Side-chain replacements in a minibinder for a MerR family regulator

The target is a MerR family transcriptional regulator from Pseudomonadota.

Target sequence: MKIGQVSKKTDFSVQTIRYYETQNLIKSAGRTEGNFRVYDSKVIDQLEFIKHCRHLDLSLSDIKRINELRDNPNAVCEEVNELINDQVKLVKIKMKELRHLKIQLEALTDSCSNNQKVGDCGIIKSLQECDC

Starting binder sequence: SALAQAQDAVRAVRSAPPRELLDLIELAVSMMESLARAARRRGGRRLRRRVRRAIRRMRRILARHLRGQSGLQADRIRRQLRELARQ

Predicted complex (target, then binder):
Amino acid sequence: MKIGQVSKKTDFSVQTIRYYETQNLIKSAGRTEGNFRVYDSKVIDQLEFIKHCRHLDLSLSDIKRINELRDNPNAVCEEVNELINDQVKLVKIKMKELRHLKIQLEALTDSCSNNQKVGDCGIIKSLQECDC
Amino acid sequence: SALAQAQDAVRAVRSAPPRELLDLIELAVSMMESLARAARRRGGRRLRRRVRRAIRRMRRILARHLRGQSGLQADRIRRQLRELARQ
């Protein structure tokens, strides 16, 4: 397969596929006699795996590490479990930040009714006083 | 060359599909990190200055494209760019 066919099958841009290869996240199968890169079904599987990892918000370095562990069938799952648990911890921190933001926004909506004029609105006054 | 590849990646962010913008920025930053490490390990003083100057320019371009982007990925990229600035 040429890179255009890979792009069509995986819904990644050609640009992204090339840069993933530059970073050793995927590997081409070789080159044609015309010096075009050739890709096989392994690249499709690699790109779909990357897509799944990105849905979990794993970093490129995490994906590289998981790929290294996948290439070693004798590796133990403990290191993969640690990577995922670390990501869970980061997500939990972000959830706390979002919960705090939600509470702040709810307090603002409680300070202003829909029928008030903007000049009297507690929301506007609070935003003007914010030191953010 | 590694410098040219990083510069091309940064330029390409300008035409990135919206769904791939943050991924392409993170890829460009990864290339910049590798470039900085290589220059520190092996580069002479002249090469290290050239690389540092190029990274400063690329960081400014990427920071512009990050404006208005939110989420864990964008936060991670901003942290990575701050670390590059400290070198």
């Amino acid at each position: 397969m040429k890179i255009g066919q890979v792009s069509k099958k995986t819904d990644f841009s050609v640009q992204t596929i090339r840069y993933y290869e530059t970073q050793n996240l995927i590997k081409s199968a070789g080159r044609t006699e015309g010096n075009f890169r050739v890709y096989d079904s392994k690249v499709i599987d690699q790109l779909e795996f990357i897509k799944h990892c990105r849905h979990l918000d794993l970093s490129l370095s995490d994906i590289k590490r998981i790929n290294e562990l996948r290439d070693n069938p004798n590796a133990v799952c403990e290191e993969v479990n640690e990577l995922i648990n670390d990501q869970v911890k980061l997500v939990k921190i972000k959830m706390k930040e979002l919960r705090h933001l939600k509470i702040q926004l709810e307090a603002l909506t409680d300070s202003c009714s829909n029928n008030q004029k903007v000049g009297d609105c507690g929301i506007i006054k609070s935003l003007q006083e914010c030191d953010c | 060359s590694a410098l040219a590849q990083a510069q091309d990646a940064v330029r390409a962010v300008r035409s990135a599909p919206p769904r791939e913008l943050l991924d392409l920025i993170e890829l460009a930053v990864s290339m910049m990190e590798s470039l900085a490490r290589a220059a520190r390990r092996r580069g002479g003083r002249r090469l290290r200055r050239r690389v540092r100057r190029a990274i400063r320019r690329m960081r400014r371009i990427l920071a512009r494209h990050l404006r208005g982007q939110s989420g864990l990925q964008a936060d991670r990229i901003r942290r990575q760019l701050r670390e590059l600035a400290r070198q």

Every structure and every change in binding here is a computational prediction, unconfirmed by measurement.

Round 1. We begin with D23Y in the binder's second helix, and it ranks worse than the starting design. The aspartate forms a salt bridge with target R54. Tyrosine is bulkier and uncharged, and with it the binder cannot be placed reliably on the target. Losing the charge pair is a likely cause, and we keep D23.

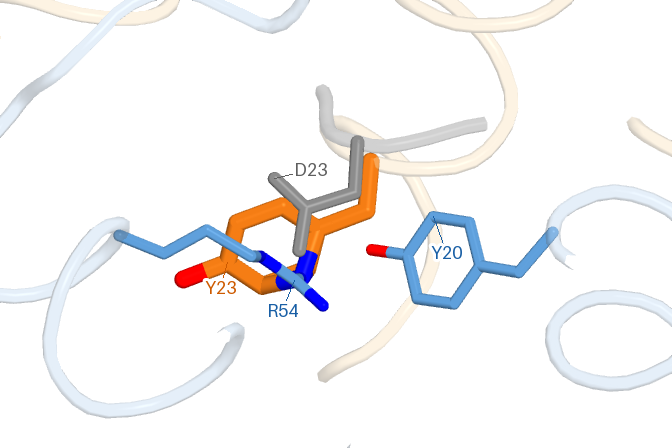
D23Y with target Y20 and R54, showing the old side chain in gray, the new one in orange and target residues in blue. Each close-up shows one of several predicted models, with close polar atoms joined by dashes; the text goes by what most predictions agree on, which may be fewer bonds.

Round 2. One turn along that helix, the replacement E26S is computed to be unfavorable. The glutamate pairs with target R54, hydrogen-bonds to the backbone of target L60 and rests against that leucine. The serine variant yields no dependable structure, but such a short, neutral side chain probably cannot do the same work.

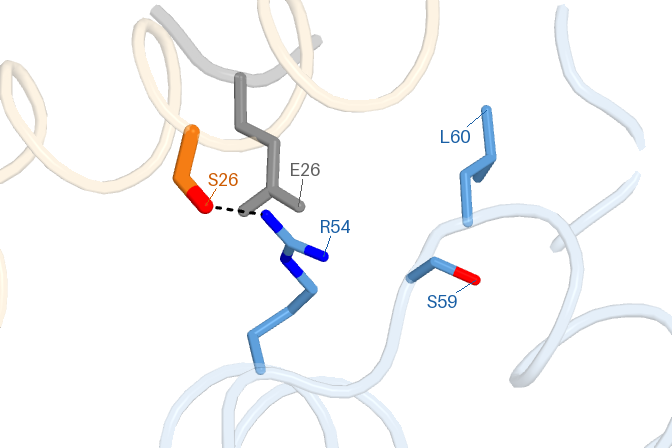
E26S beside target R54, S59 and L60.

Round 3. With D75Y in the binder's fourth helix, the modelled interaction gets weaker. D75 makes a salt bridge with target K94, which a neutral ring cannot reproduce. That may explain the result, although how the variant sits is uncertain. The starting design remains the best design so far.

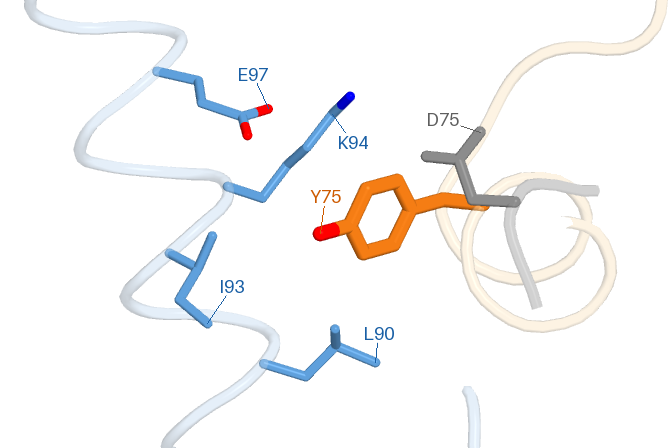
D75Y with target L90, I93, K94 and E97.

Round 4. Next comes Q73N, also in the fourth helix, and the design ranks far better. Glutamine only brushes target R54 and D57. Asparagine, one methylene shorter, lies against target D57 and hydrogen-bonds to the backbone of the target loop at D57, L58 and S59. The shorter reach seems to put the amide where the loop can use it. Elsewhere, binder D23 gains a hydrogen bond to target Y20 and binder L72 meets target L90, while binder R76 gives up its salt bridge and hydrogen bond with target D57. We carry N73 forward.

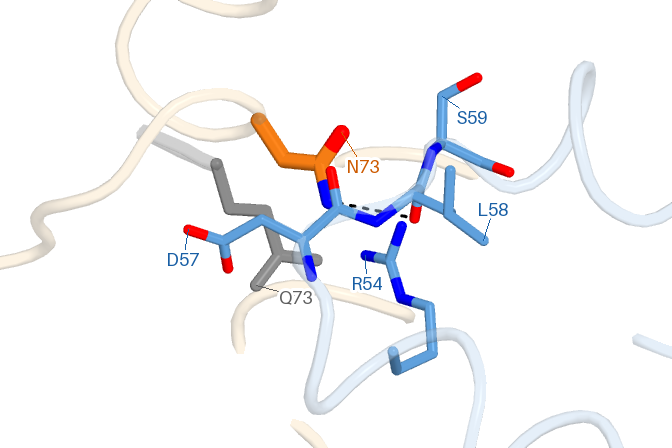
Q73N with target R54, D57, L58 and S59.

Round 5. D23Y returns, now alongside N73, and is expected to reduce affinity greatly. In the best design so far, this aspartate hydrogen-bonds to target Y20 as well as nestling against target R54 and pairing with its charge. Tyrosine again leaves the complex poorly defined, so the gain at position 73 does not appear to make D23 dispensable.

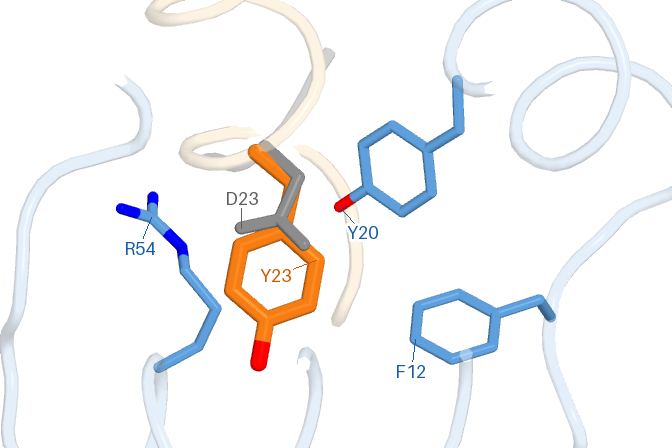
D23Y among target F12, Y20 and R54.

Round 6. A16V, in the loop between the binder's first two helices, ranks far worse. The alanine has no consistent contact with the target, and the valine variant has no trustworthy placement, so contacts do not explain this result. Perhaps a branched side chain disturbs the shape of the loop.

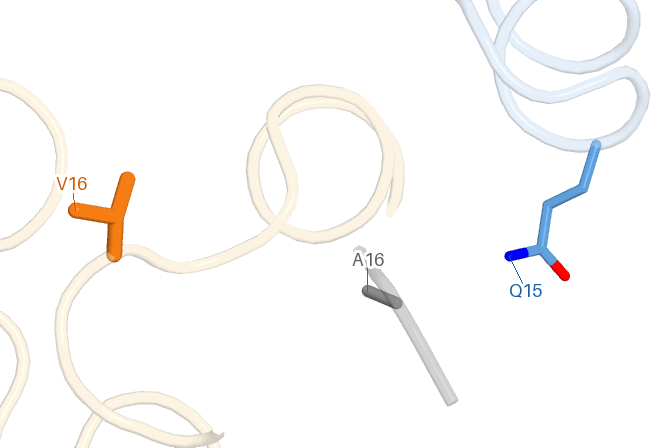
A16V laid onto the earlier design's pose, with target Q15.

Round 7. When the binder's second helix takes L22Y, the modelled interface deteriorates sharply. The leucine only grazes target R54, and no clear arrangement emerges with tyrosine. Again the contacts offer little explanation, though the larger ring might crowd its neighbours.

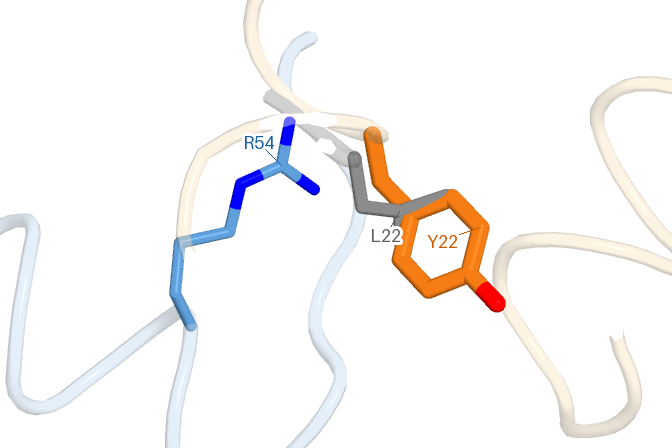
L22Y next to target R54.

Round 8. The replacement N73V is computed to be strongly unfavorable. Valine has no side-chain donor or acceptor, so it cannot take over asparagine's hydrogen bonds to the backbone of target D57, L58 and S59. The variant's position is unresolved, but the outcome fits the idea that this loop needs a well-placed polar partner.

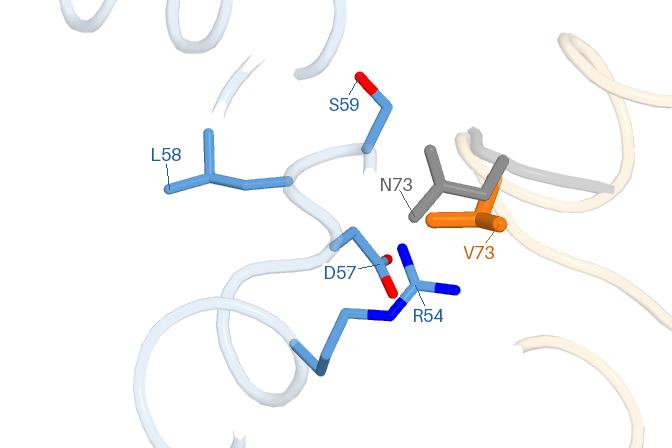
N73V alongside target R54, D57, L58 and S59.

Round 9. E26D shortens an acidic side chain in the binder's second helix, and the modelled interaction gets much weaker. Aspartate retains the salt bridge with target R54 and still touches target L60, but the hydrogen bond to the L60 backbone disappears. Charge alone is apparently insufficient here: glutamate's length seems to let it bond to both partners at once.

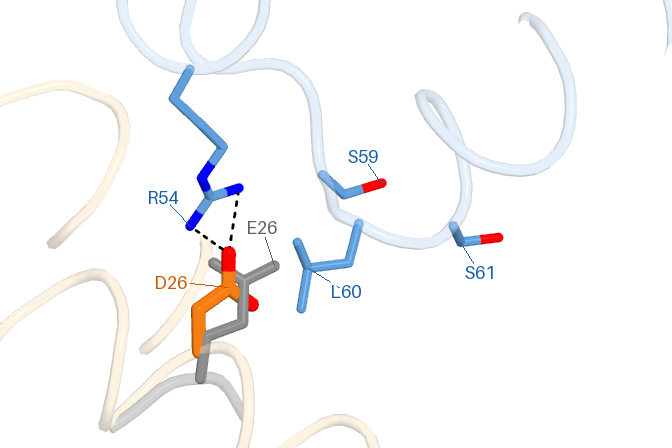
E26D with target R54, S59, L60 and S61.

Round 10. G71R, in the loop before the binder's fourth helix, ranks far worse. Glycine hardly meets target D57, whereas arginine lies against it, forms a salt bridge with it and hydrogen-bonds to the backbone of target R54. Binder E26, S70 and L72 also gain contacts, with target S59, K94 and V91 respectively. However, binder N73 loses its hydrogen bond to the backbone of target S59. That loss, or the loss of glycine's backbone freedom, may outweigh the additions. More contacts need not make a better design.

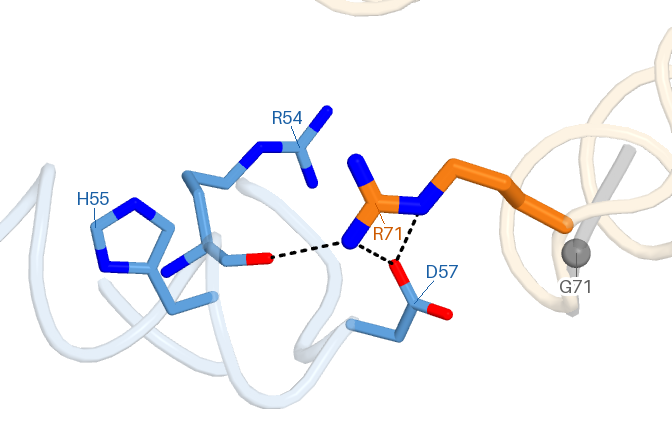
G71R with target R54, H55 and D57.

Round 11. Near the start of the binder's second helix, E20P is expected to reduce affinity substantially. The glutamate fits against target F12 and T16 and hydrogen-bonds to target S13 and T16, including the S13 backbone. Proline has no polar side-chain group to continue this network and may also alter the helix. Both reasons are inferences, since the variant gives no reliable complex.

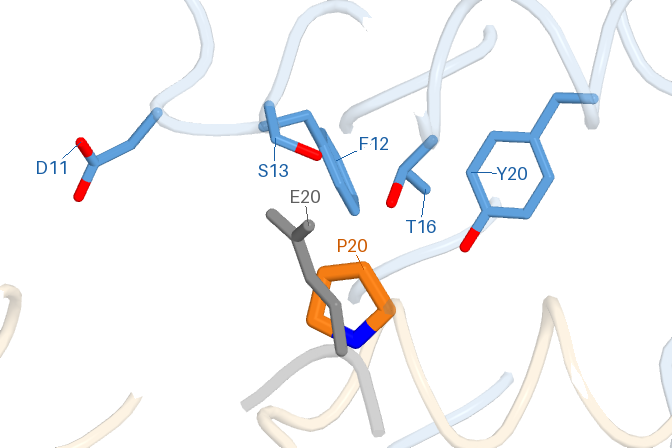
E20P laid onto the earlier design's pose, with target D11, F12, S13, T16 and Y20.

Round 12. With L27I in the second helix, the modelled interface improves greatly. Isoleucine sits among the same target residues as leucine: Y19, Y20, Q23 and L60. The only added contact is elsewhere, between binder P17 and target S13, so the contacts do not fully account for so large a gain. Moving the branch closer to the backbone may fit this largely hydrophobic patch better and subtly reseat the binder. The best design so far now carries I27 and N73.

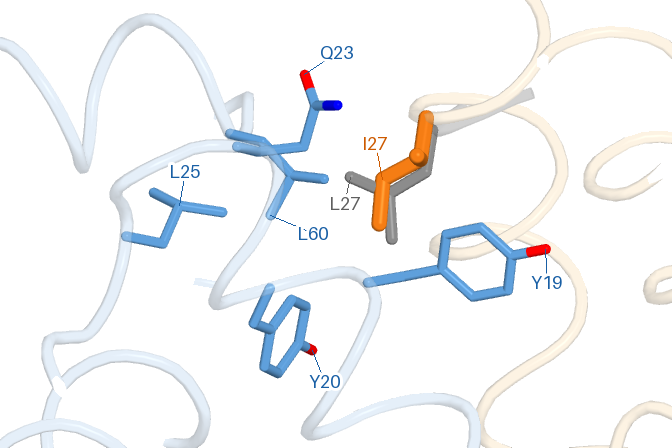
L27I among target Y19, Y20, Q23, L25 and L60.

Round 13. The same exchange in the fourth helix, L72I, ranks about level with the best design so far. Leucine touches target D57 and L90 and makes a backbone hydrogen bond to D57. Isoleucine lacks that bond but extends the packing to target V91 and K94, while binder D75 comes close to the like charge of target E97. The gains and costs plausibly cancel, and L72 stays.

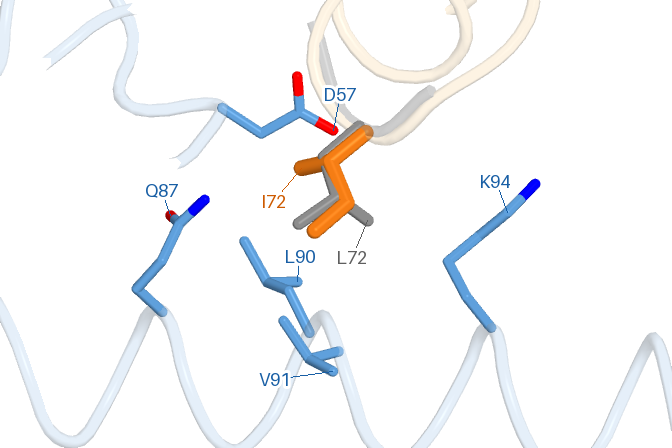
L72I with target D57, Q87, L90, V91 and K94.

Round 14. N73Q restores the binder's original glutamine, and the modelled interaction becomes far weaker. The hydrogen bonds to the backbone of target D57, L58 and S59 give way to glancing contact with target R54 and D57. Binder S30 gains a hydrogen bond to target Q23, but binder A9 loses its backbone bond to target Y19, and binder R76 approaches the similarly positive target R54. The shorter amide seems to remain important with I27 present.

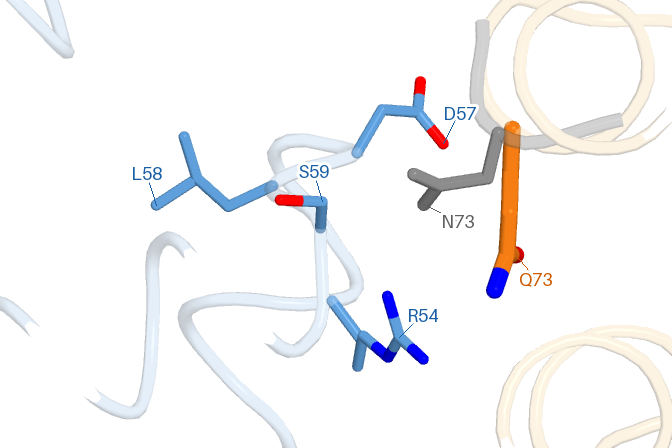
N73Q beside target R54, D57, L58 and S59.

Round 15. The replacement L72H is computed to be highly unfavorable. Histidine still meets target L90 but loses leucine's packing and backbone hydrogen bond with target D57. Binder N73 loses its bond to the target S59 backbone, and binder D75 its salt bridge with target K94. New contacts, from binder E26 to target S59 and from binder N73 to target D57, apparently do not compensate. A flat, polar ring may unsettle this part of the fourth helix where an aliphatic side chain fits.

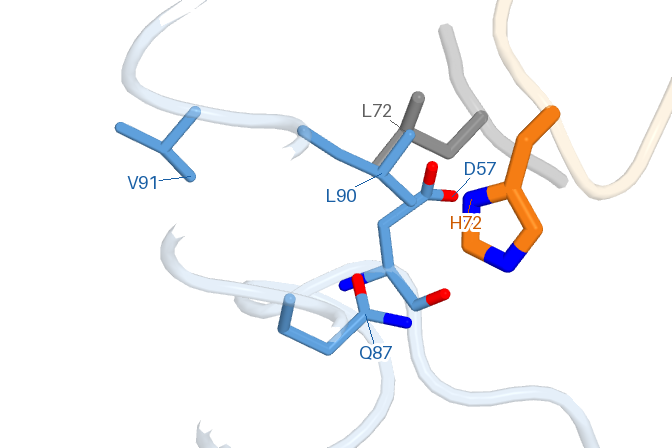
L72H with target D57, Q87, L90 and V91.

Round 16. With I27P, the modelled interface deteriorates severely. Isoleucine fills the space between target Y19, Y20, Q23 and L60. Proline offers less hydrophobic surface and lacks the backbone NH that a helix relies on. No credible bound arrangement emerges, possibly because both the packing and the binder's second helix suffer.

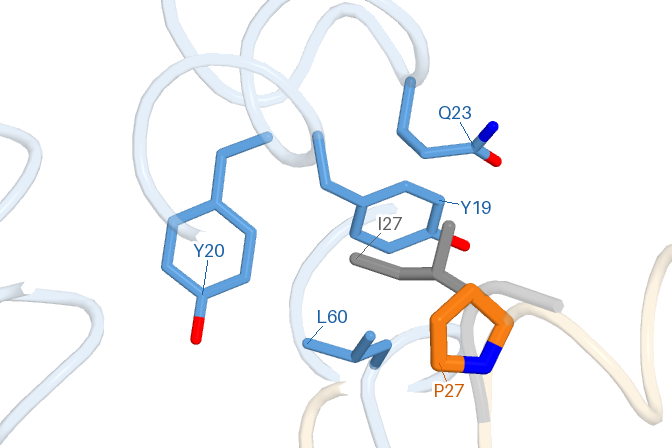
I27P with target Y19, Y20, Q23 and L60.

Round 17. E26F, at the neighbouring binder position, ranks far worse. The ring lies against target L60 and S61 but supplies neither the salt bridge to target R54 nor the hydrogen bond to the L60 backbone. Binder P17 and L24 lose touch with target S13 and Q15 respectively, and binder N73 bonds to the side chain of target D57 instead of its backbone. Hydrophobic bulk seems a poor substitute for glutamate's polar contacts.

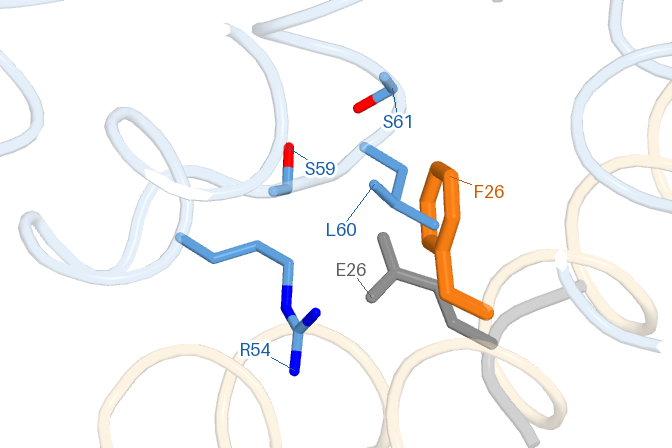
E26F beside target R54, S59, L60 and S61.

Round 18. D23W in the second helix is expected to reduce affinity markedly. Tryptophan leans on target R54, but the salt bridge and the hydrogen bond to target Y20 are gone. Binder A12 and N73 also lose hydrogen bonds to target Q15 and S59 respectively, and binder P17 parts from target S13. Together with the tyrosine rounds, this suggests that the site prefers a small acid to a large aromatic.

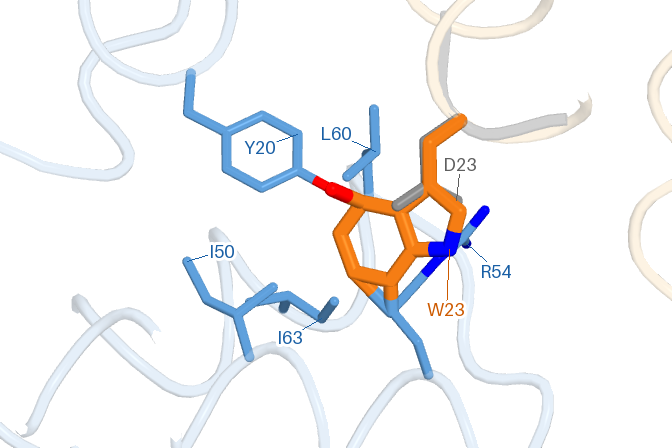
D23W among target Y20, I50, R54, L60 and I63.

The best design overall is the one from round 12, carrying Q73N and L27I. It ranks far better than the start, and its interface is predicted with confidence.

Final binder sequence: SALAQAQDAVRAVRSAPPRELLDLIEIAVSMMESLARAARRRGGRRLRRRVRRAIRRMRRILARHLRGQSGLNADRIRRQLRELARQ

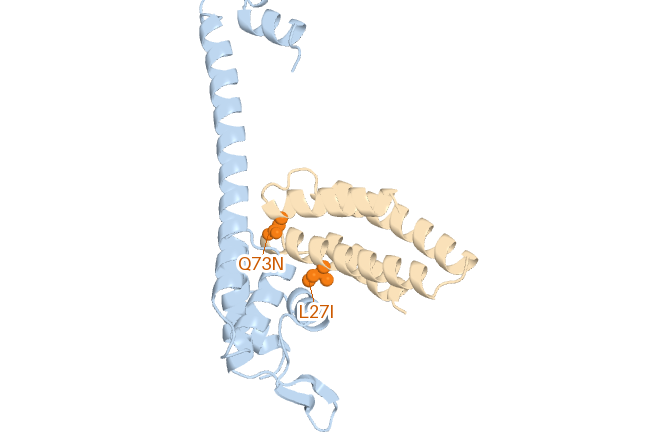
The whole final complex, with the target in pale blue, the binder in pale orange and the side chains changed by L27I and Q73N as orange spheres.

So what does this target want from a binder? Along the binder's second helix, the predictions favor acidic side chains followed by a hydrophobic anchor. Binder E20 hydrogen-bonds to target S13 and T16. Binder D23 and E26 share target R54, with the aspartate also reaching target Y20 and the longer glutamate reaching the target L60 backbone. At binder position 27, isoleucine is preferred to leucine against target Y19, Y20, Q23 and L60. Binder A9, A12, R19 and L24 also contact the target, but their preferences are untested.

On the binder's fourth helix, the predictions favor asparagine at 73 to engage the backbone of target D57 through S59, leucine or isoleucine at 72 against target L90, and aspartate at 75 opposite target K94.

They disfavor aromatic rings at binder positions 22, 23, 26, 72 and 75, proline at 20 or 27, shorter side chains at 26, and glutamine or valine at 73. They also favor leaving the binder's small loop residues A16 and G71 alone, even though these have little or no contact with the target. Both predicted gains come from keeping a side chain's chemistry and adjusting its length or branching.